# An antibody Fv against a cyanobacterial nicotinate-nucleotide adenylyltransferase

The surface covered by this antibody combined a helix rich in charged side chains, neighboring loops and strands with accessible backbone groups, and a patch of tryptophans. It belonged to a probable nicotinate-nucleotide adenylyltransferase from Cyanobacteriota. All structures and outcomes described here were predicted by computer, and none was checked by experiment.

Target sequence: MRVALFGTSADPPTSGHLAILCWLSQRFDWVAVWAADNPFKPQQTPLEHRSEMLRLLVEEMPQQNVGFHPELSSYRTLETVEKAKQRWGEGVDLTLVIGSDLISQLPRWYQVKDLLQQVQLLVVPRPGYAIENDNIEGLRQLGGTIAIADLTGLDVSSTAYRKNGDTQVLTPLIQAYIHQQHLYKCQDAPKEKLSIR

Starting Fv: VH: QVQLVQSGAEVKKPGASVKVSCKASGYNFTLYRMNWVRQAPRQGLEWMGMIGPISGSTRYAQKFKDRVTMTRDTSTSTVYMELSSLRSEDTAVYYCARFNKDSMESLGKNYWGQGTLVTVSS VL: DIVMTQTPLSLSVTPGQPASISCRSSESVQHSPAFTFLYWYLHKPGQPPQLLIYLASKRASGVPDRFSGSGSGTDFTLKISRVEAEDVGVYYCMQLLQEFLTFGGGTKVEIK

This is the structural model for those sequences.
Amino acid sequence: MRVALFGTSADPPTSGHLAILCWLSQRFDWVAVWAADNPFKPQQTPLEHRSEMLRLLVEEMPQQNVGFHPELSSYRTLETVEKAKQRWGEGVDLTLVIGSDLISQLPRWYQVKDLLQQVQLLVVPRPGYAIENDNIEGLRQLGGTIAIADLTGLDVSSTAYRKNGDTQVLTPLIQAYIHQQHLYKCQDAPKEKLSIR
Amino acid sequence: QVQLVQSGAEVKKPGASVKVSCKASGYNFTLYRMNWVRQAPRQGLEWMGMIGPISGSTRYAQKFKDRVTMTRDTSTSTVYMELSSLRSEDTAVYYCARFNKDSMESLGKNYWGQGTLVTVSS
Amino acid sequence: DIVMTQTPLSLSVTPGQPASISCRSSESVQHSPAFTFLYWYLHKPGQPPQLLIYLASKRASGVPDRFSGSGSGTDFTLKISRVEAEDVGVYYCMQLLQEFLTFGGGTKVEIK
Repeated sequence: MRVALFGTSADPPTSGHLAILCWLSQRFDWVAVWAADNPFKPQQTPLEHRSEMLRLLVEEMPQQNVGFHPELSSYRTLETVEKAKQRWGEGVDLTLVIGSDLISQLPRWYQVKDLLQQVQLLVVPRPGYAIENDNIEGLRQLGGTIAIADLTGLDVSSTAYRKNGDTQVLTPLIQAYIHQQHLYKCQDAPKEKLSIR
Repeated sequence: QVQLVQSGAEVKKPGASVKVSCKASGYNFTLYRMNWVRQAPRQGLEWMGMIGPISGSTRYAQKFKDRVTMTRDTSTSTVYMELSSLRSEDTAVYYCARFNKDSMESLGKNYWGQGTLVTVSS
Repeated sequence: DIVMTQTPLSLSVTPGQPASISCRSSESVQHSPAFTFLYWYLHKPGQPPQLLIYLASKRASGVPDRFSGSGSGTDFTLKISRVEAEDVGVYYCMQLLQEFLTFGGGTKVEIK
């Protein structure tokens, strides 16, 4: 059984996250996704809200093999892998999905060599974060097995919404949640009606 | 614990409408879609459709799409199924059901209301 | 629109004997070699449907091990190794691969 592990900040979740999840759902038996804290972003929307929004996103998907797994969240990715093995068995084939923005930092993760012996890495290209051959080779020297996702994906992000108020990157369910919870002030104020129907 | 409690049995005449309620408790109502399934004597189990409680978006089975309307009231955690232009073959037990798909383990878990008998007779 | 066809329509079984129910889908309900979105339910009068088997072969919690599911692609089988009196009812297969759920026509199981 092949499982994709996708922890994402999802602040908020976007159509880009939908595209990634859909792509993963076609290539894995199960896709496990959760909202993750980033300790380098102290002003994130509270995890409770990001988790609920991401759960709503997963519920909207027609794919039946994409699940929301808040129990997998950890600051230490090796702990996430241990939890995944407890849930699905020691023989589960795990692929850790990371954005290209994390490649240069990955060698500094907690017990990275042990981690890389237990998972394959799947790198999702992110705008503005080039995938450098030296960084990929460095991960291989640490014992990593790495693939790069061939996404003809959307170039949308949570940052575009937070910075510019571009609601077209959001699903109707996420827009409704943001409005009801009064999140992302100023840029989510309705100069145009939200397409909530 | 998850509970789905439906409204009581109803007797209707052909051509009338019926509205069955399903009150949810023990979970966050806004986070899960609700399905309607009926058991008719000759047809067995039939999926009628589903509704997303926060958006109100619906998906109806082709057989029922012209006669069924599903709505919700988030303030009371209640889903409604209304079936119009009733015929004798609409006599059935109507169930609300929550089919989980948000985790692998939840695929083996589902929750059903107790059922509502609707009898269509002249 | 995936059509689910069950055979037989009814089955009379001597207590303690095996029973076998077939389900065929008009299109594949298999997502991958490991994942097939095919479900089996037992419906007893006066009770909601009870999930027996999910993902073609996995028993739901609390379901006795005399129930087993098998099959792939479009052809599926539910087996009861030893039918007991509590197993009387109508059995349904259901597909969940597409957003629009469909049930099979049902198989009534009775004790001789």

Binder residues are marked heavy or light and numbered sequentially along each chain, without an antibody numbering scheme. Each candidate carried one substitution and was compared with the reference, the best design up to that point.

## The heavy-chain loops along the helices and strand

Heavy Leu31→Val, in CDR-H1, sent computed binding down. The leucine had rested against target Arg55 and Leu56, while its backbone formed a hydrogen bond to Arg55. The valine candidate could not be placed reliably, so its contacts were unknown. Valine is shorter and branches closer to the backbone, and it may have fallen short of the helix.

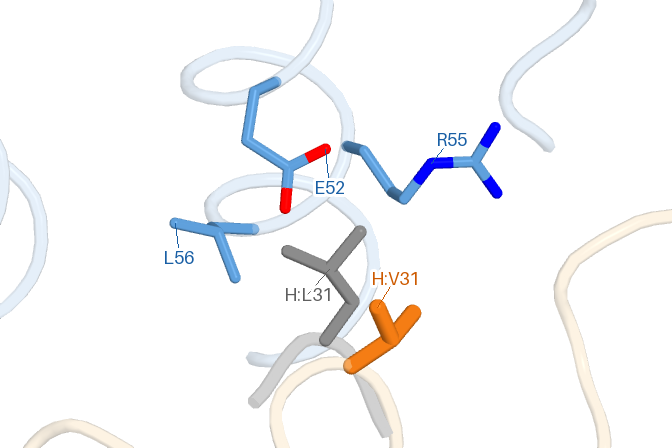
Heavy Leu31→Val beside target Glu52, Arg55 and Leu56, with the old side chain in gray, the new one in orange and target residues in blue. The close-ups each come from a single predicted structure, whose polar contacts are dashed; the description keeps to bonds found in a majority of the models.

Computed binding also went down with heavy Ser103→His, in CDR-H3. The serine had only grazed target Trp30, Gly67, Phe68 and His69, and with histidine the arrangement of the complex became uncertain. Light contact need not mean spare room, and a ring was perhaps too large here.

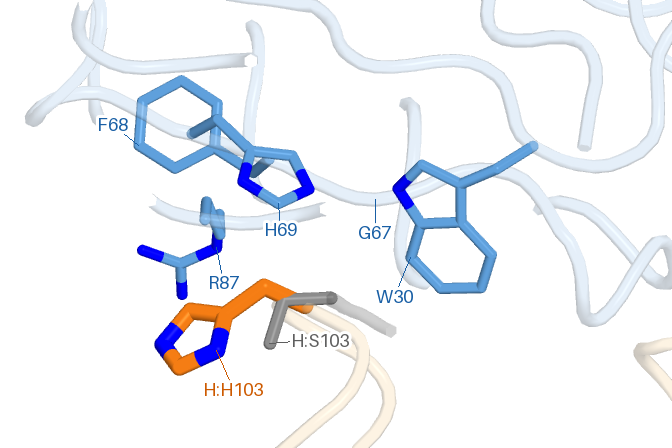
Heavy Ser103→His with target Trp30, Gly67, Phe68, His69 and Arg87.

Heavy Ser55→Asp, in CDR-H2, left computed binding about level. Both side chains lay against target Leu173, and elsewhere heavy Lys101 gained contact with target Val58. The position seemed to tolerate a negative charge without profiting from it, and serine was retained.

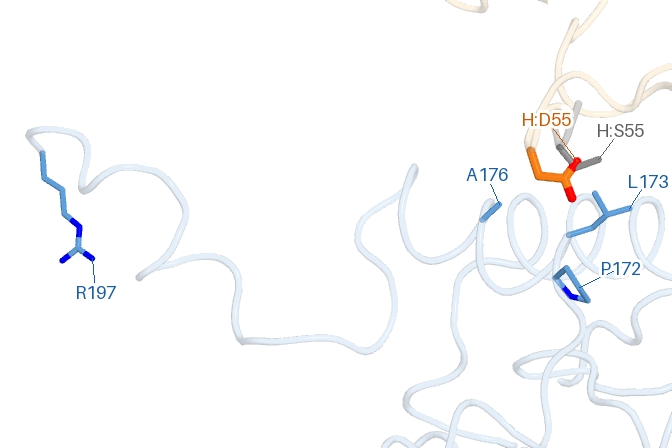
Heavy Ser55→Asp with target Pro172, Leu173, Ala176 and Arg197.

With heavy Asp102→Glu, in CDR-H3, computed binding fell. The aspartate had formed a salt bridge with target Arg55, and its backbone had hydrogen-bonded to that of target Phe68. No dependable structure emerged for glutamate. Since the charge was unchanged, the extra methylene probably made it harder to satisfy side chain and backbone together.

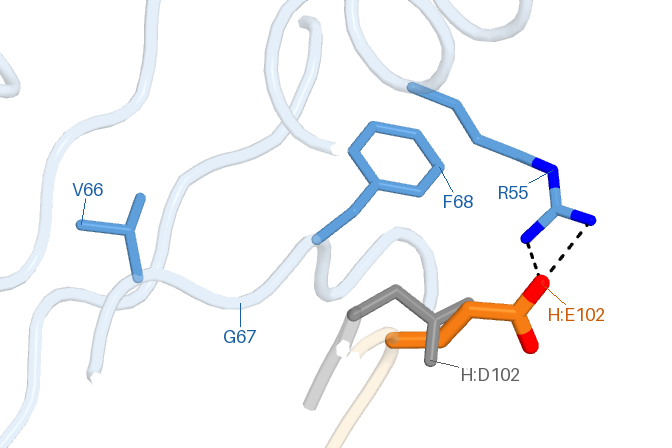
Heavy Asp102→Glu with target Arg55, Val66, Gly67 and Phe68.

## CDR-L1 and CDR-H3 around the tryptophan patch

Light His31→Phe, in CDR-L1, lowered computed binding. The histidine had made hydrogen bonds to the backbone of target Ser25 and Phe28, and it had both packed against and hydrogen-bonded to target Asn65. The new candidate's placement was doubtful. Phenylalanine keeps a flat ring but lacks the nitrogens, which suggested that the ring's polarity mattered.

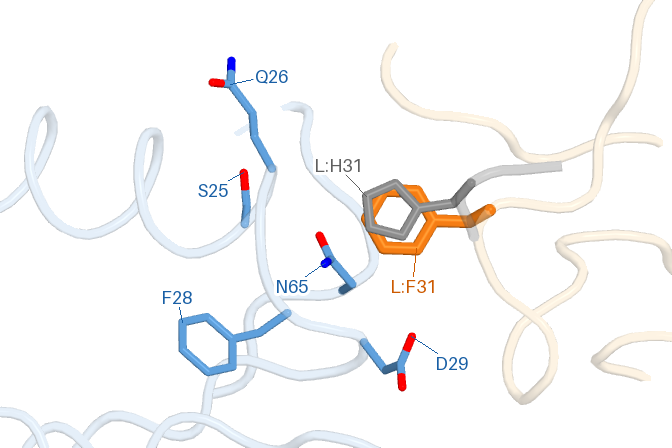
Light His31→Phe with target Ser25, Gln26, Phe28, Asp29 and Asn65.

For heavy Met104→Trp, in CDR-H3, computed binding went down. The flexible methionine had fitted against target Met1, Trp30 and Trp88. Another aromatic ring might look like a natural partner for this patch, but the prediction did not settle on a trustworthy complex. The rigid indole was plausibly too bulky.

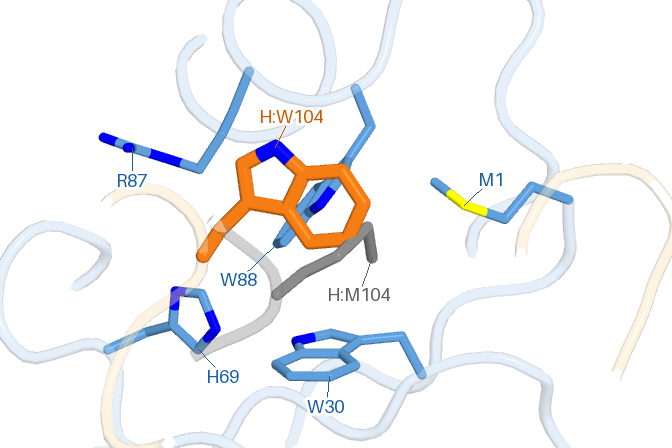
Heavy Met104→Trp with target Met1, Trp30, His69, Arg87 and Trp88.

At the same position, heavy Met104→Pro sent computed binding up, and this candidate became the reference. Proline stayed against target Trp30 and Trp88 but gave up Met1. Heavy Tyr32 also lost its packing with target Arg55, and heavy Asp102 lost its backbone hydrogen bond to target Phe68, so the contacts alone did not explain the gain. One reading, consistent with the tryptophan result, was that the patch suited a compact nonpolar residue. Proline's restricted backbone may also have steadied the loop.

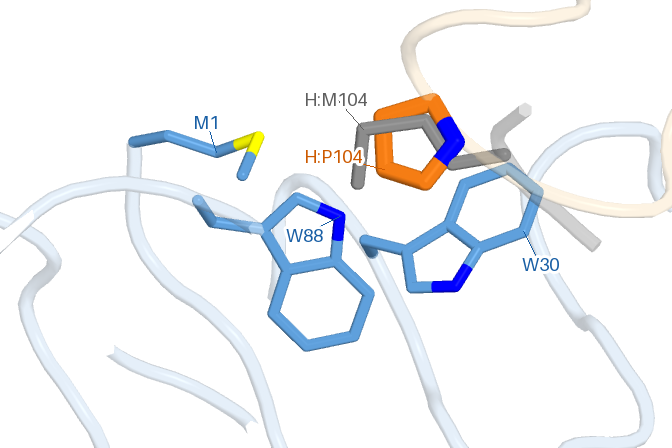
Heavy Met104→Pro with target Met1, Trp30 and Trp88.

Heavy Ser103→Glu, next to the new proline, drove computed binding far down. In this reference the serine had just brushed target Trp30, His69 and Arg87. Glutamate might in principle have paired with the arginine, but the modelled complex was too uncertain to show contacts. Together with the histidine result, this pointed to a need for a small side chain.

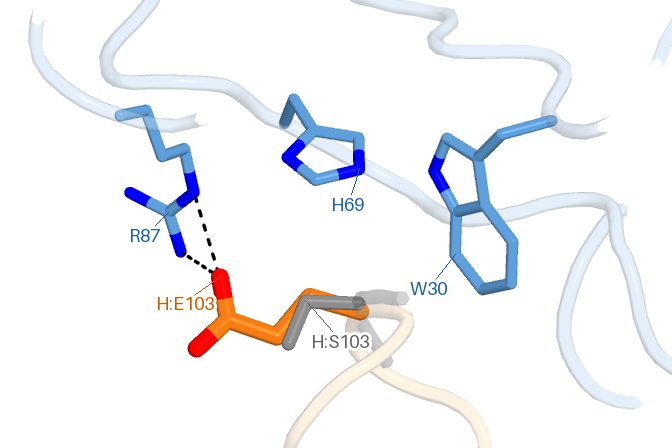
Heavy Ser103→Glu with target Trp30, His69 and Arg87.

## The light chain against the target loops

Computed binding dropped sharply with light Ser32→Asn, in CDR-L1. The serine had hydrogen-bonded to target Asp29, whereas the asparagine candidate had no well-defined position on the target. An amide can also donate a hydrogen bond, but its greater size and different geometry may not have fitted.

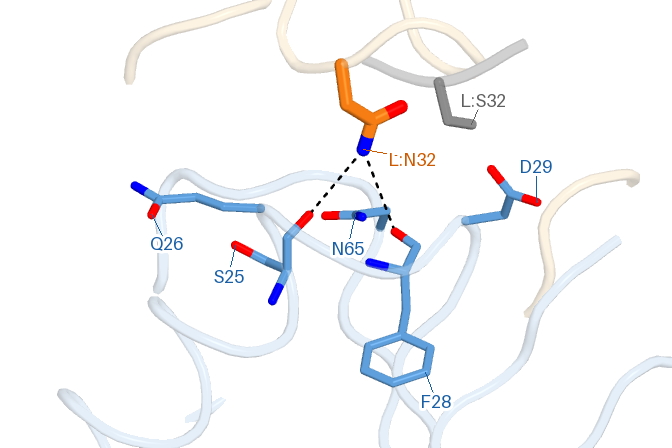
Light Ser32→Asn with target Ser25, Gln26, Phe28, Asp29 and Asn65.

Light Ser32→Val likewise took computed binding a long way down. Its contacts could not be assigned with confidence, but a valine side chain has no donor to offer target Asp29. The two substitutions together suggested that this position needed both small size and hydrogen bonding, which serine combines.

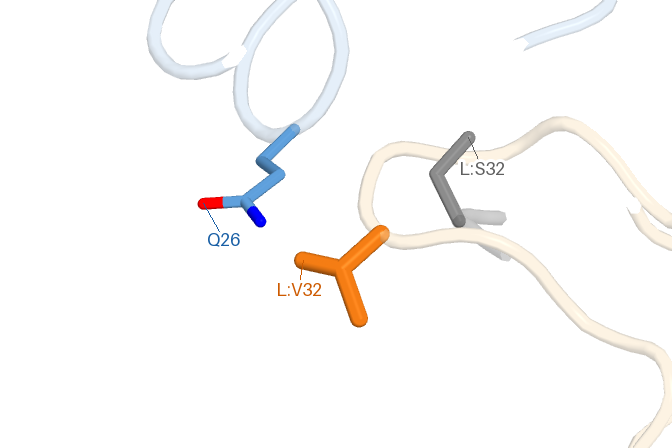
Light Ser32→Val near target Gln26, with the old binder superimposed on the new pose.

After light Phe35→Asn, also in CDR-L1, computed binding fell steeply. The phenyl ring had lain against target Met1, Asp29 and Trp30, and no reliable binding mode was found without it. A small polar amide probably could not replace that broad packing surface.

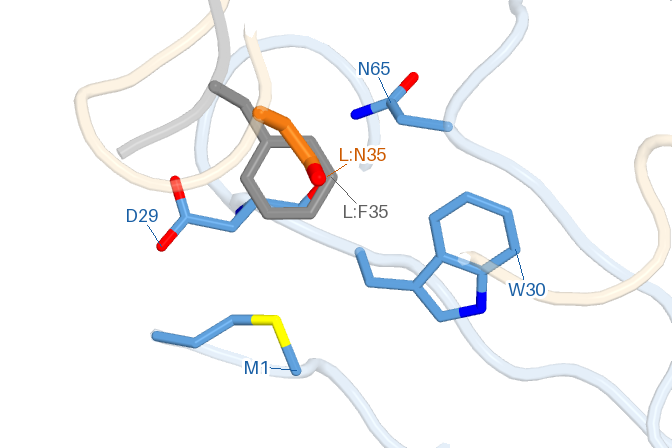
Light Phe35→Asn with target Met1, Asp29, Trp30 and Asn65.

Light Leu96→His, in CDR-L3, raised computed binding and joined heavy Pro104 in the reference. Leucine had simply packed against target Gln64. Histidine kept that contact and added a hydrogen bond to the same residue, while heavy Ser55 lost its contact with target Leu173. A polar ring seemed a better match for glutamine than a hydrocarbon side chain.

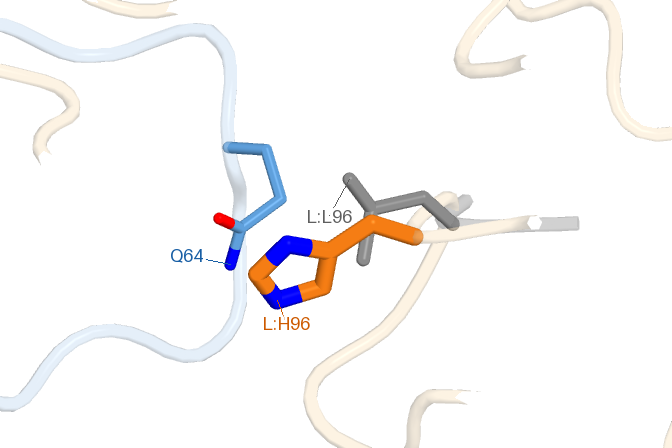
Light Leu96→His with target Gln64.

## The heavy chain at the charged helices

With heavy Gly52→Tyr, in CDR-H2, computed binding went up by a large margin, and the substitution was carried into the reference. Glycine had scarcely reached target Glu60, whereas tyrosine lay against target Glu59, Glu60 and Leu173. Nearby, heavy Ile54 gained contact with target Ala176 and Tyr177, and heavy Lys101 gained contact with target Val58. The ring appeared to fill an empty space and seat CDR-H2 more fully against the helices.

There were losses too. Heavy Lys101 no longer packed against target Glu59, and hydrogen bonds disappeared between heavy Tyr32 and target Arg55 and between light His96 and target Gln64. The added packing presumably outweighed them.

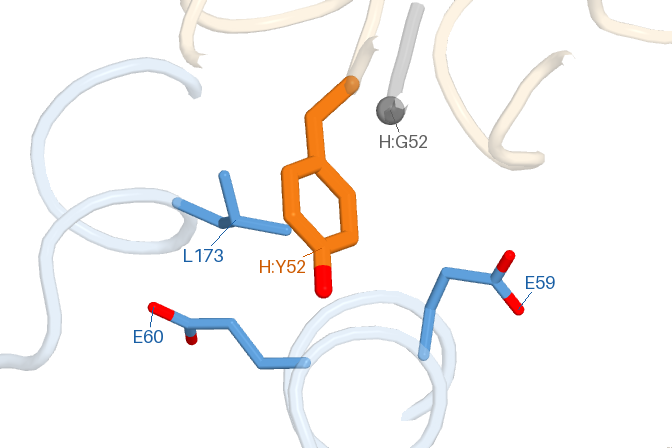
Heavy Gly52→Tyr with target Glu59, Glu60 and Leu173.

Heavy Glu105→Val, in CDR-H3, brought computed binding down, so glutamate stayed. It had formed a salt bridge with target Arg87 and a hydrogen bond with target Trp88, while valine made no lasting contact with the target. Losing these polar interactions was the likely cause.

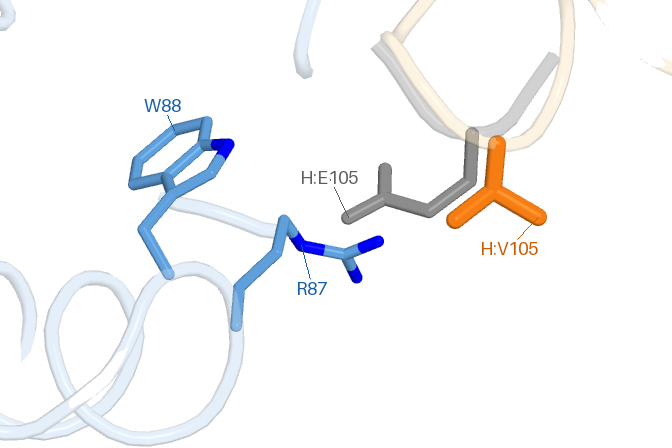
Heavy Glu105→Val with target Arg87 and Trp88.

## The interface as a whole

The best design combined heavy Gly52→Tyr, heavy Met104→Pro and light Leu96→His. Its computed binding was far above that of the starting Fv, and its interface was predicted with confidence.

Final Fv: VH: QVQLVQSGAEVKKPGASVKVSCKASGYNFTLYRMNWVRQAPRQGLEWMGMIYPISGSTRYAQKFKDRVTMTRDTSTSTVYMELSSLRSEDTAVYYCARFNKDSPESLGKNYWGQGTLVTVSS VL: DIVMTQTPLSLSVTPGQPASISCRSSESVQHSPAFTFLYWYLHKPGQPPQLLIYLASKRASGVPDRFSGSGSGTDFTLKISRVEAEDVGVYYCMQHLQEFLTFGGGTKVEIK

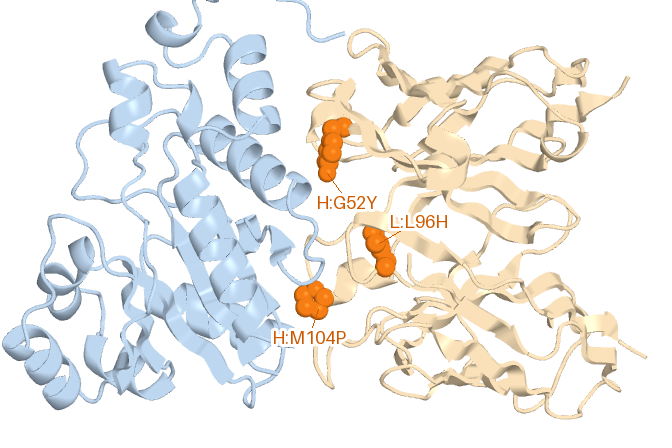
The whole final complex, with the target in pale blue, the binder in pale orange and the side chains that differ from the start as orange spheres.

Along the target helices, the predictions favored side chains with enough reach to pack: leucine at heavy 31 and especially tyrosine at heavy 52, with heavy Ile54 alongside. Heavy 55 accepted serine or aspartate. Heavy Arg33 paired with target Glu59, and heavy Lys101 hydrogen-bonded to the target backbone, although neither was varied.

In CDR-H3, the predictions favored two acids flanking two compact residues. Heavy Asp102 and Glu105 met target Arg55 and Arg87, respectively. Between them, heavy Ser103 hydrogen-bonded to target Arg87 in the final complex, and heavy Pro104 sat against the target tryptophans.

On the light chain, the favored residues were His31 and Ser32 for hydrogen bonds around the target's Phe28–Asp29 loop, Phe35 for aromatic packing against target Trp30, and His96 beside target Gln64, although the hydrogen bond of His96 did not persist. The predictions argued against adding bulk at heavy 103, heavy 104 or light 32, lengthening the acid at heavy 102, shrinking the packing residues at heavy 31 or light 35, and putting nonpolar side chains where the target offered polar partners.